A phenylalanine on one of the target's helices offers a broad, greasy ring beside a histidine and a pair of glutamates. The target is a plasmid maintenance system antidote protein of the XRE family, from the Chlorobium/Pelodictyon group, possibly just one domain of it. Our binder is a 76-residue miniprotein. Every structure and binding outcome here is a computer prediction, with nothing measured.

Target sequence: MKSAYKTREDIAVARELVSCPGVTLAEHLEFTGITLAELADRMGRPEQSINDIIQGSAQLTPETALQLERVVGIPADFWMNLDRNYRLRIAEINEAEERLAEAERANSCSNKVLLQ

Starting binder: MKFEKIAERMKRLFKLLAERNPEARSYEKVFDKLYEEFEKQKDIDKELAKDIAHIIFLFTMFLLNKYGPSLNFASN

Structure prediction before any mutation:
Amino acid sequence: MKSAYKTREDIAVARELVSCPGVTLAEHLEFTGITLAELADRMGRPEQSINDIIQGSAQLTPETALQLERVVGIPADFWMNLDRNYRLRIAEINEAEERLAEAERANSCSNKVLLQ
Amino acid sequence: MKFEKIAERMKRLFKLLAERNPEARSYEKVFDKLYEEFEKQKDIDKELAKDIAHIIFLFTMFLLNKYGPSLNFASN
Repeated sequence: MKSAYKTREDIAVARELVSCPGVTLAEHLEFTGITLAELADRMGRPEQSINDIIQGSAQLTPETALQLERVVGIPADFWMNLDRNYRLRIAEINEAEERLAEAERANSCSNKVLLQ
Repeated sequence: MKFEKIAERMKRLFKLLAERNPEARSYEKVFDKLYEEFEKQKDIDKELAKDIAHIIFLFTMFLLNKYGPSLNFASN
């Protein structure tokens, strides 16, 4: 796997560009005027189930993506791709951030030894 | 107005994407025309402005979904 995130600026941009499917869904609902309760009812799901998706604590299943397509009109493929990209990108960002933090700790420790 | 804040966020996201993806950058003229019309209408016809903001939102989200994985972070 080739890491594209070599600097903290790259990570900051990547974090801003990653789109949580729940945020995208909530923003779309703002335009349509569909309430969370209405969405849950039309999907045949408990409102808490939809809340878990919006908060990012539940992975989007193909069944959920098809329900979203039926109710809000955005294709299921869009939702599935968005969720897949989000989860992969977050994992890549977290890995890159840990690598940079480890390098910074090693550099700081080396400098401290030299000054003593 | 929430839709105005969403449109502002979409503009920022699109500009960041266009900086790092040449295929997304090719849409900059279309994006700028849409955003210019949104800005014009929000003081004239708020319902039309909201519809234009919705279009900007969907356009940006589809571009991010399509081109977001192919970002160029050449820092060398």

That ring is target F31, and the binder's first and third helices surround it with F3, I6, K50, A53, H54 and F57. Elsewhere, binder R9 and R12 form salt bridges with target E27 and E16, and the binder's tail lays F73 against target Y5, D10, V13 and A14. Each variant makes swaps in the best binder so far, the incumbent, and is compared with it.

## I6N and F73Q

With I6N and F73Q, predicted affinity decreases sharply. In the first helix, I6 lay across target E27, E30 and F31, whereas asparagine keeps only F31. In the tail, glutamine finds no steady partner. Both swaps trade hydrophobic surface for a polar amide, so either could be responsible. The starting binder stays.

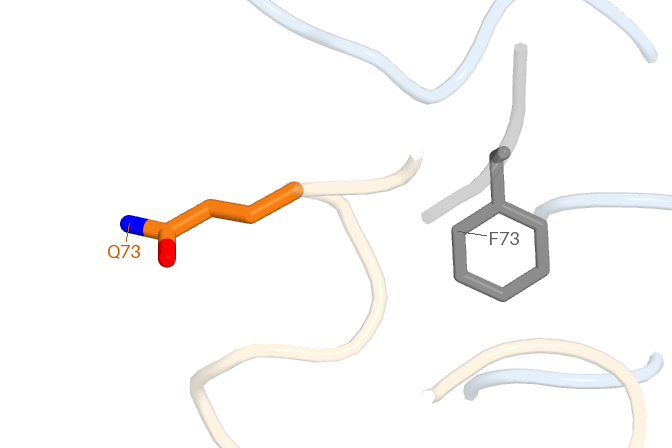
F73Q, with the old binder laid onto the new pose and no target residue near enough to draw; close-ups show old side chains gray, new ones orange and target residues blue. Only one of the repeated predictions is pictured each time, with dashes for its possible hydrogen bonds; some don't hold up in repeat predictions, and the text doesn't count them.

## F3W and P69G

F3W and P69G come out ahead in the prediction. Tryptophan meets target F31 as phenylalanine did, with a larger ring. Glycine gives up proline's backbone hydrogen bond to target R89, while binder L64 gains contact with target L17. Broader aromatic cover or a more flexible tail might explain the gain. Both swaps carry forward.

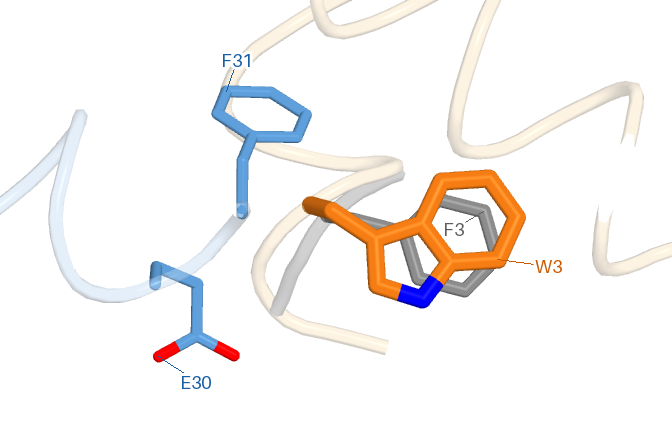
F3W beside target E30 and F31.

## R12K, G68L and L71I

The modelled interaction gets weaker with R12K, G68L and L71I. Lysine preserves the salt bridge to target E16 but loses arginine's packing there. L68 reaches target L17 and R89, while I71 lets go of target L17. The new contacts apparently fail to repay the lost ones, and the incumbent holds.

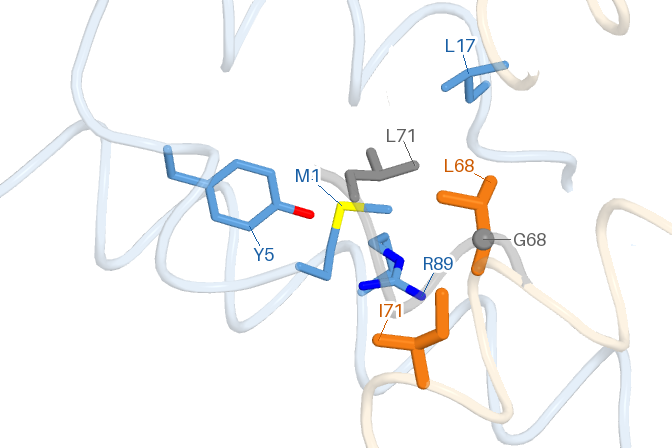
G68L and L71I with target M1, Y5, L17 and R89.

## K2H and I6Y

K2H and I6Y fall far behind in the prediction. Both new side chains hydrogen-bond to target E30, and tyrosine retains all of isoleucine's neighbours, so the local contacts don't explain the drop. Perhaps the ring is too bulky, or the lysine's charge is missed. Neither swap is kept.

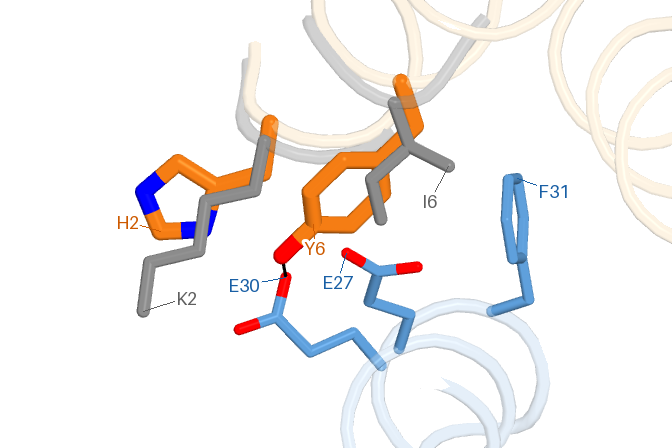
I6Y and K2H with target E27, E30 and F31.

## R20Y, L48K and M61Q

Predicted affinity increases with R20Y, L48K and M61Q. In the third helix, methionine simply rested against target T24; glutamine does that and also hydrogen-bonds to target S19 and T24, suiting their hydroxyl groups. Y20 takes over arginine's contact with target V13, and position 48 stays off the interface. Binder L16 and L17 also gain contacts with target V13 and L17, respectively. Glutamine is a plausible contributor, but the swaps share the credit and together make the new incumbent.

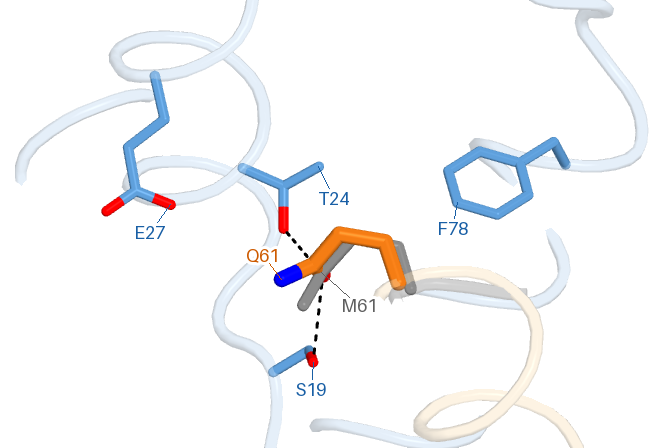
M61Q among target S19, T24, E27 and F78.

## Y20R, G68L and G69P

Combining Y20R, G68L and G69P weakens the modelled interaction. The restored R20 still meets target V13, the restored P69 meets target N85, and L68 reaches target L17 and V18. However, binder L17 and L64 both lose target L17, suggesting that the new leucine may displace useful packing. We keep the incumbent.

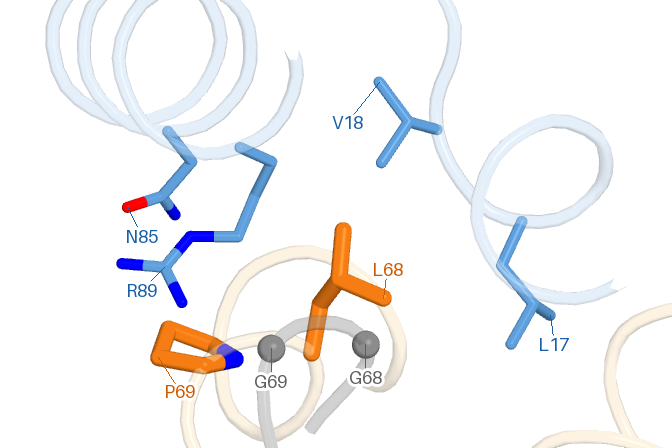
G68L and G69P near target L17, V18, N85 and R89.

## V30E, D43K and G68A

V30E, D43K and G68A leave predicted affinity about level. Positions 30 and 43, in the second helix, have no steady target contact before or after, and alanine only grazes target L17 and R89. Hydrogen bonds to target S19 and R89 disappear at little apparent cost. The incumbent stays.

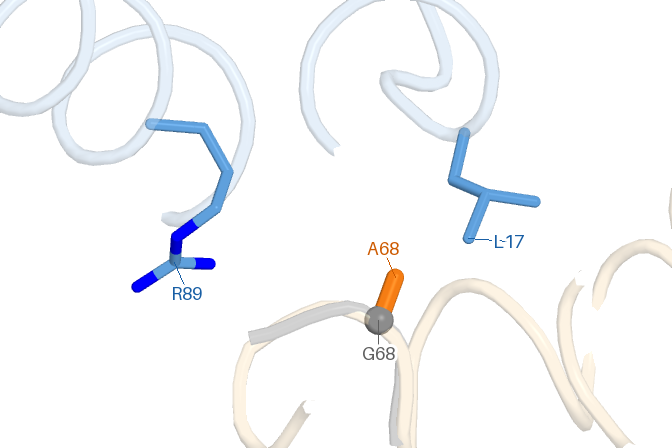
G68A near target L17 and R89.

## K50P and N76I

The prediction hardly moves with K50P and N76I. Proline largely gives up lysine's contact with target F31, and the binder's last residue remains unengaged. K50 therefore seems a dispensable neighbour of that ring. Neither swap is adopted.

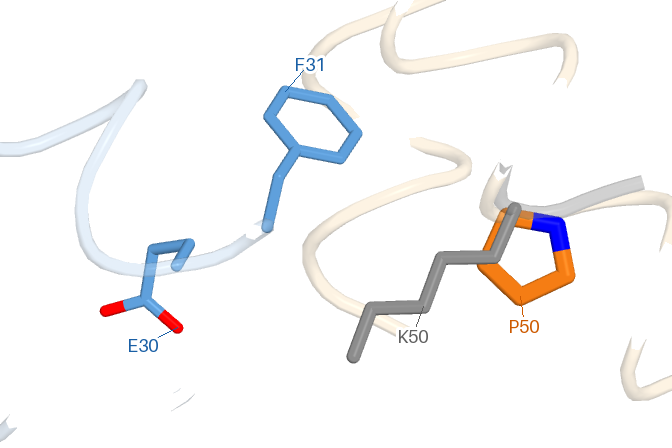
K50P beside target E30 and F31.

## R12N and F57N

R12N and F57N come out behind in the prediction. N12 loses the salt bridge to target E16. F57 spanned target T24, E27, H28 and F31; the smaller asparagine touches F31 and hydrogen-bonds to E27. That bond probably cannot replace both a charge pair and a broad ring, and the incumbent stands.

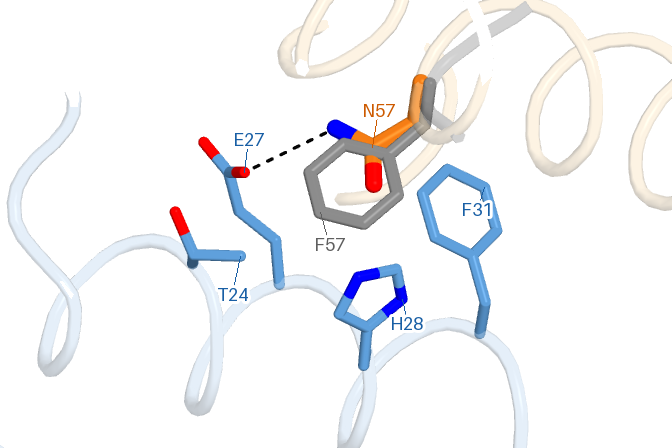
F57N with target T24, E27, H28 and F31.

## K50Y and H54F

With K50Y and H54F, the modelled interaction gets much weaker. Tyrosine adds hydrogen bonds to the backbone of target E30 and F31. F54 keeps histidine's packing and extends to target T32, but cannot hydrogen-bond to target H28. That missing bond may matter, as might crowding from the new rings. Both swaps are dropped.

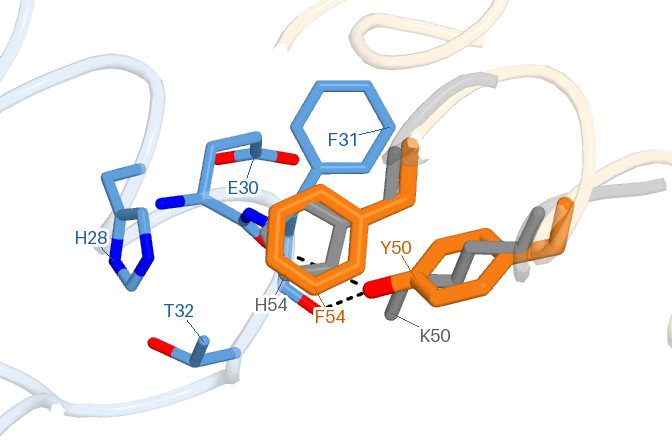
H54F and K50Y with target H28, E30, F31 and T32.

## A53R and Q61L

Predicted affinity decreases steeply for A53R and Q61L. Arginine forms salt bridges with target E27 and E30, yet binder positions 3, 6 and 53 all lose target F31. The long side chain seems to disrupt the cluster that alanine fitted into. Leucine still touches target T24 but forfeits glutamine's hydrogen bonds. The incumbent remains.

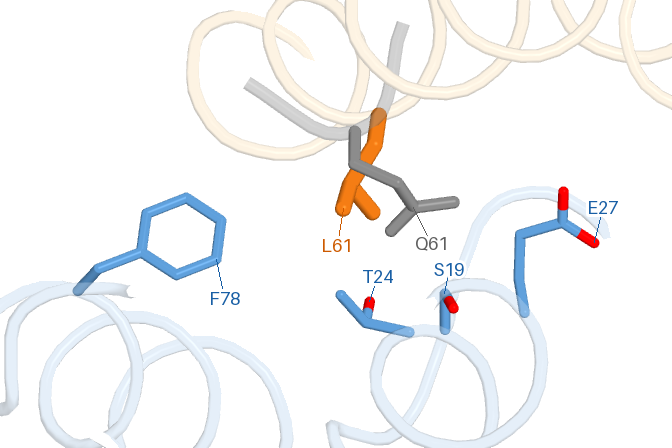
Q61L among target S19, T24, E27 and F78.

## K50P, A53L and F73Y

K50P, A53L and F73Y finish far behind in the prediction. Proline again withdraws from target F31, which was tolerated earlier, so suspicion falls on the other swaps. L53 touches target F31, but binder W3 no longer does, hinting at crowding. Y73 keeps phenylalanine's contacts, reaches target S3 and hydrogen-bonds to the backbone of target D10. Nothing carries forward.

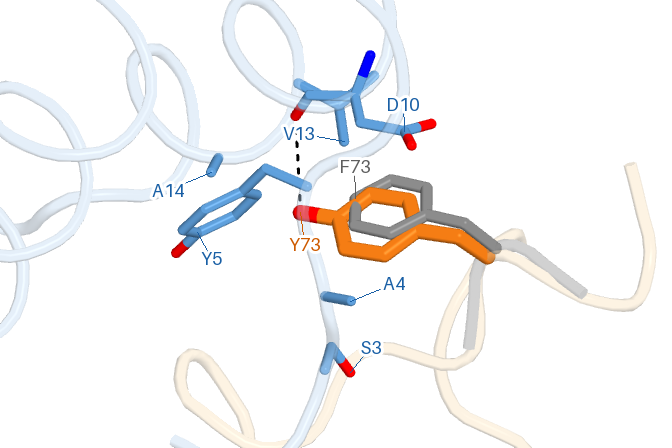
F73Y with target S3, A4, Y5, D10, V13 and A14.

## L17Q, A53E and F73M

L17Q, A53E and F73M bring a large decrease in predicted affinity. The complex cannot be placed reliably, so the new contacts are unknown. The old side chains all made nonpolar contacts, with target L17, target F31 and the patch around target Y5, respectively. Glutamate could also be repelled by target E27 and E30. We stay with the incumbent.

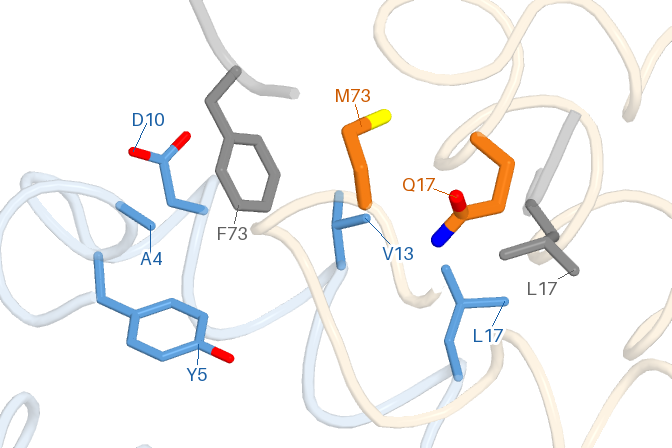
F73M and L17Q laid onto the earlier design's pose, with target A4, Y5, D10, V13 and L17.

## L16V and L71Y

The modelled interaction weakens with L16V and L71Y. Binder L16 covered target V13, E16 and L17, and the shorter valine reaches only the last. Tyrosine keeps L71's contacts with target A14 and L17. Lost reach at position 16 is a reasonable suspect, and neither swap is kept.

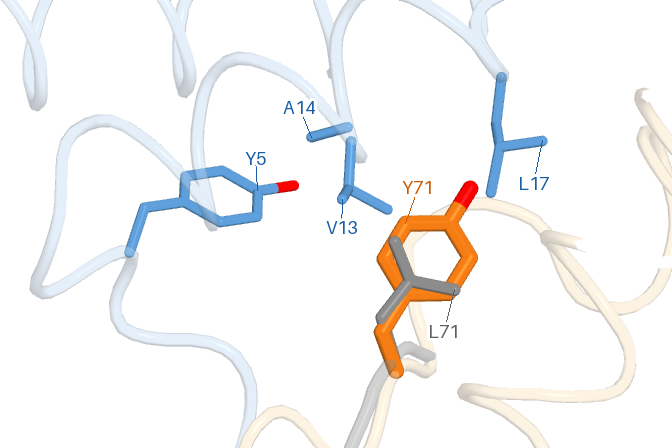
L71Y with target Y5, V13, A14 and L17.

## F57H, L58F and F73Y

F57H, L58F and F73Y trail the incumbent in the prediction, so it stays. Histidine hydrogen-bonds to target E27 but loses target T24 and H28, much as asparagine did. F58 nearly loses leucine's contact with target I74, while Y73 again bonds to the backbone of target D10. Hydrogen bonds appear a poor trade for packing here.

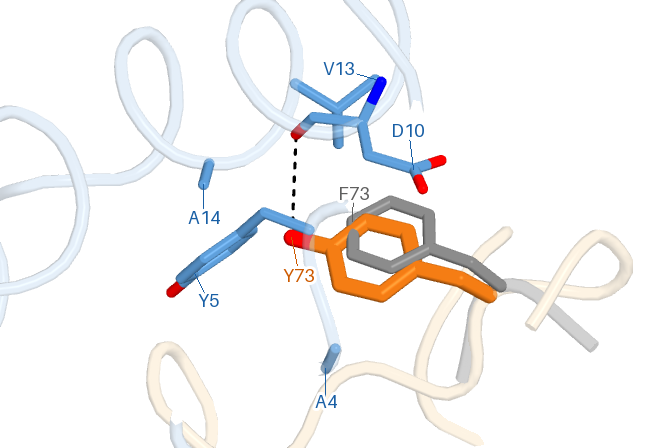
F73Y with target A4, Y5, D10, V13 and A14.

## Q61R, G69A and N76M

Predicted affinity is essentially unchanged by Q61R, G69A and N76M. Arginine still hydrogen-bonds to target S19 and lies against target T24, exchanging the hydrogen bond with T24 for a salt bridge to target E27. Positions 69 and 76 remain peripheral. Another long polar residue thus seems acceptable at 61, though the incumbent keeps its place.

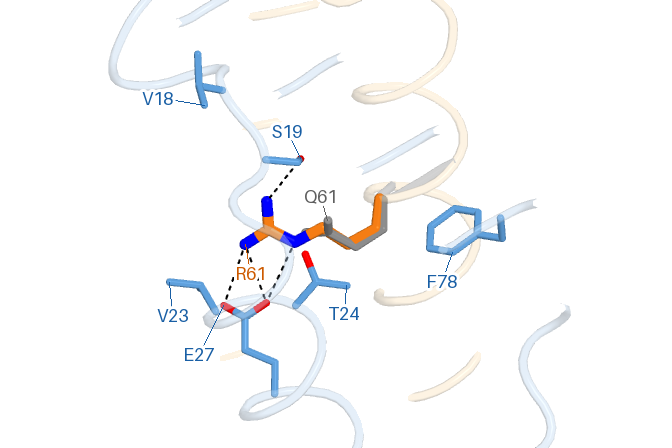
Q61R among target V18, S19, V23, T24, E27 and F78.

## H54I, Q61L and F73Y

H54I, Q61L and F73Y make the modelled interaction far weaker. Isoleucine keeps target F31 but loses target H28 entirely. Leucine again sacrifices the hydrogen bonds to target S19 and T24, and Y73 slips off target V13. Removing the third helix's polar contacts may be much of the cost. The incumbent holds.

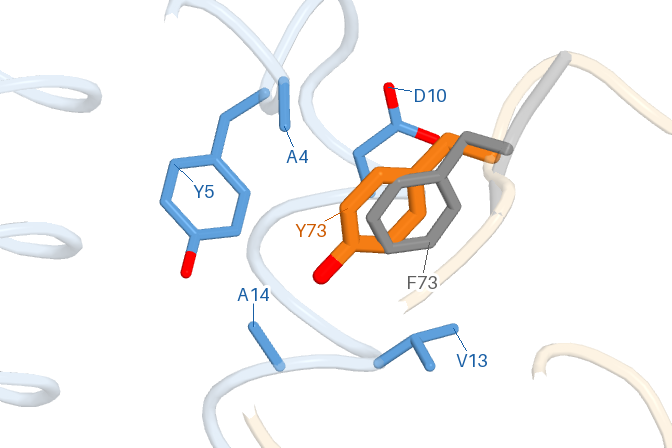
F73Y near target A4, Y5, D10, V13 and A14.

## K2Y, I6W and L16M

For K2Y, I6W and L16M, predicted affinity decreases greatly. Each new residue retains its predecessor's neighbours, and tryptophan adds a hydrogen bond to target E30. But binder A53 loses target F31, so a big ring at 6 may intrude on the cluster. Removing K2's charge could also contribute. The swaps are discarded.

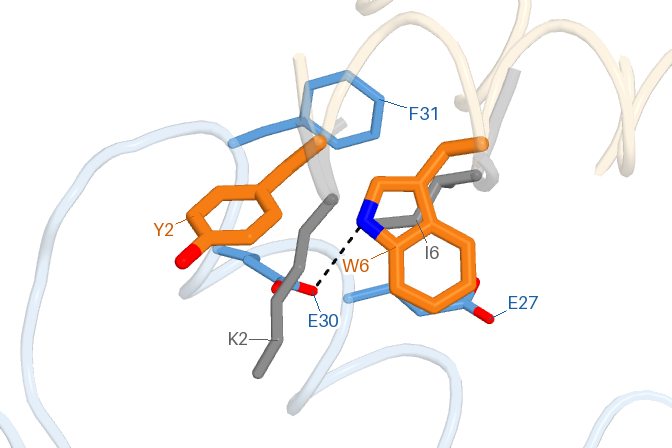
I6W and K2Y with target E27, E30 and F31.

## R12V, L64I and F73Y

R12V, L64I and F73Y land far behind in the prediction. The binder adopts a different pose: position 12 moves from target E16 to N85, position 64 leaves target L17 and R89 for F78, and Y73 has no steady contact. With so much rearranged, no single swap can be blamed, and the incumbent stays.

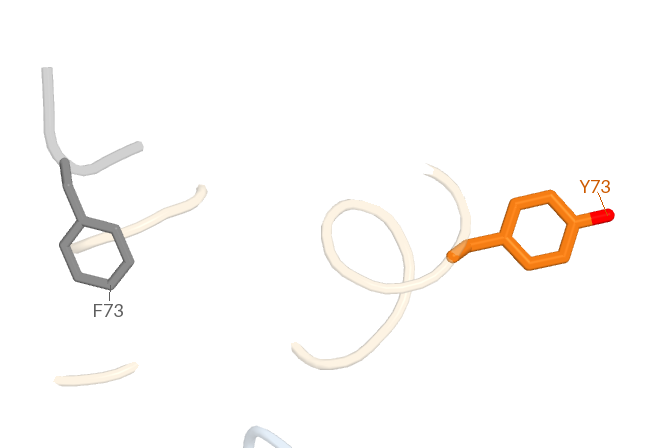
F73Y, with the old binder laid onto the new pose and no target residue close enough to draw.

## What the target wants

The best design carries F3W, R20Y, L48K, M61Q and P69G. It comes out far ahead of the start in the prediction, with a confidently modelled interface.

Final binder: MKWEKIAERMKRLFKLLAEYNPEARSYEKVFDKLYEEFEKQKDIDKEKAKDIAHIIFLFTQFLLNKYGGSLNFASN

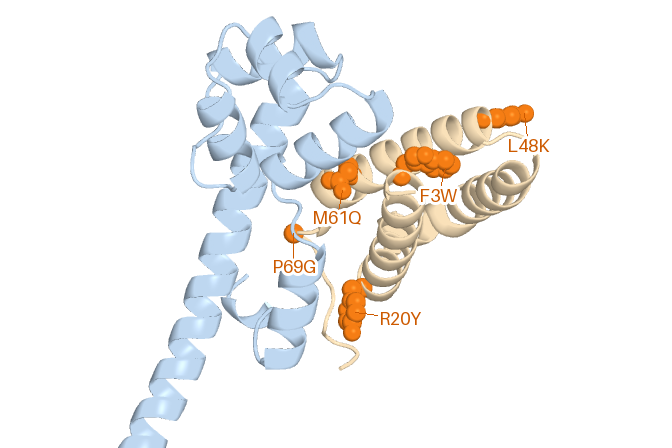
The final complex, target pale blue and binder pale orange, with side chains that differ from the start as orange spheres.

Because swaps always came in groups, these preferences are inferences. Around target F31, the predictions favor a closely fitted cluster: tryptophan at binder position 3, isoleucine at 6, a small alanine at 53 and phenylalanine at 57. Around target V13 and L17, they favor binder leucines at 16, 17, 64 and 71, tyrosine at 20, and phenylalanine at 73 reaching to target Y5.

Polar groups belong at particular spots: binder H54 facing target H28, glutamine or arginine at 61 facing target S19 and T24, and arginine at 12 facing target E16. Binder R9 and N65 also make polar contacts but were never varied.

The predictions argue against enlarging binder positions 6 or 53, putting leucine at 68, or making 54 or 61 purely hydrophobic. Tyrosine at 73 appears only in variants that fall behind. Above all, avoid buying a hydrogen bond or salt bridge at the expense of the packing around target F31.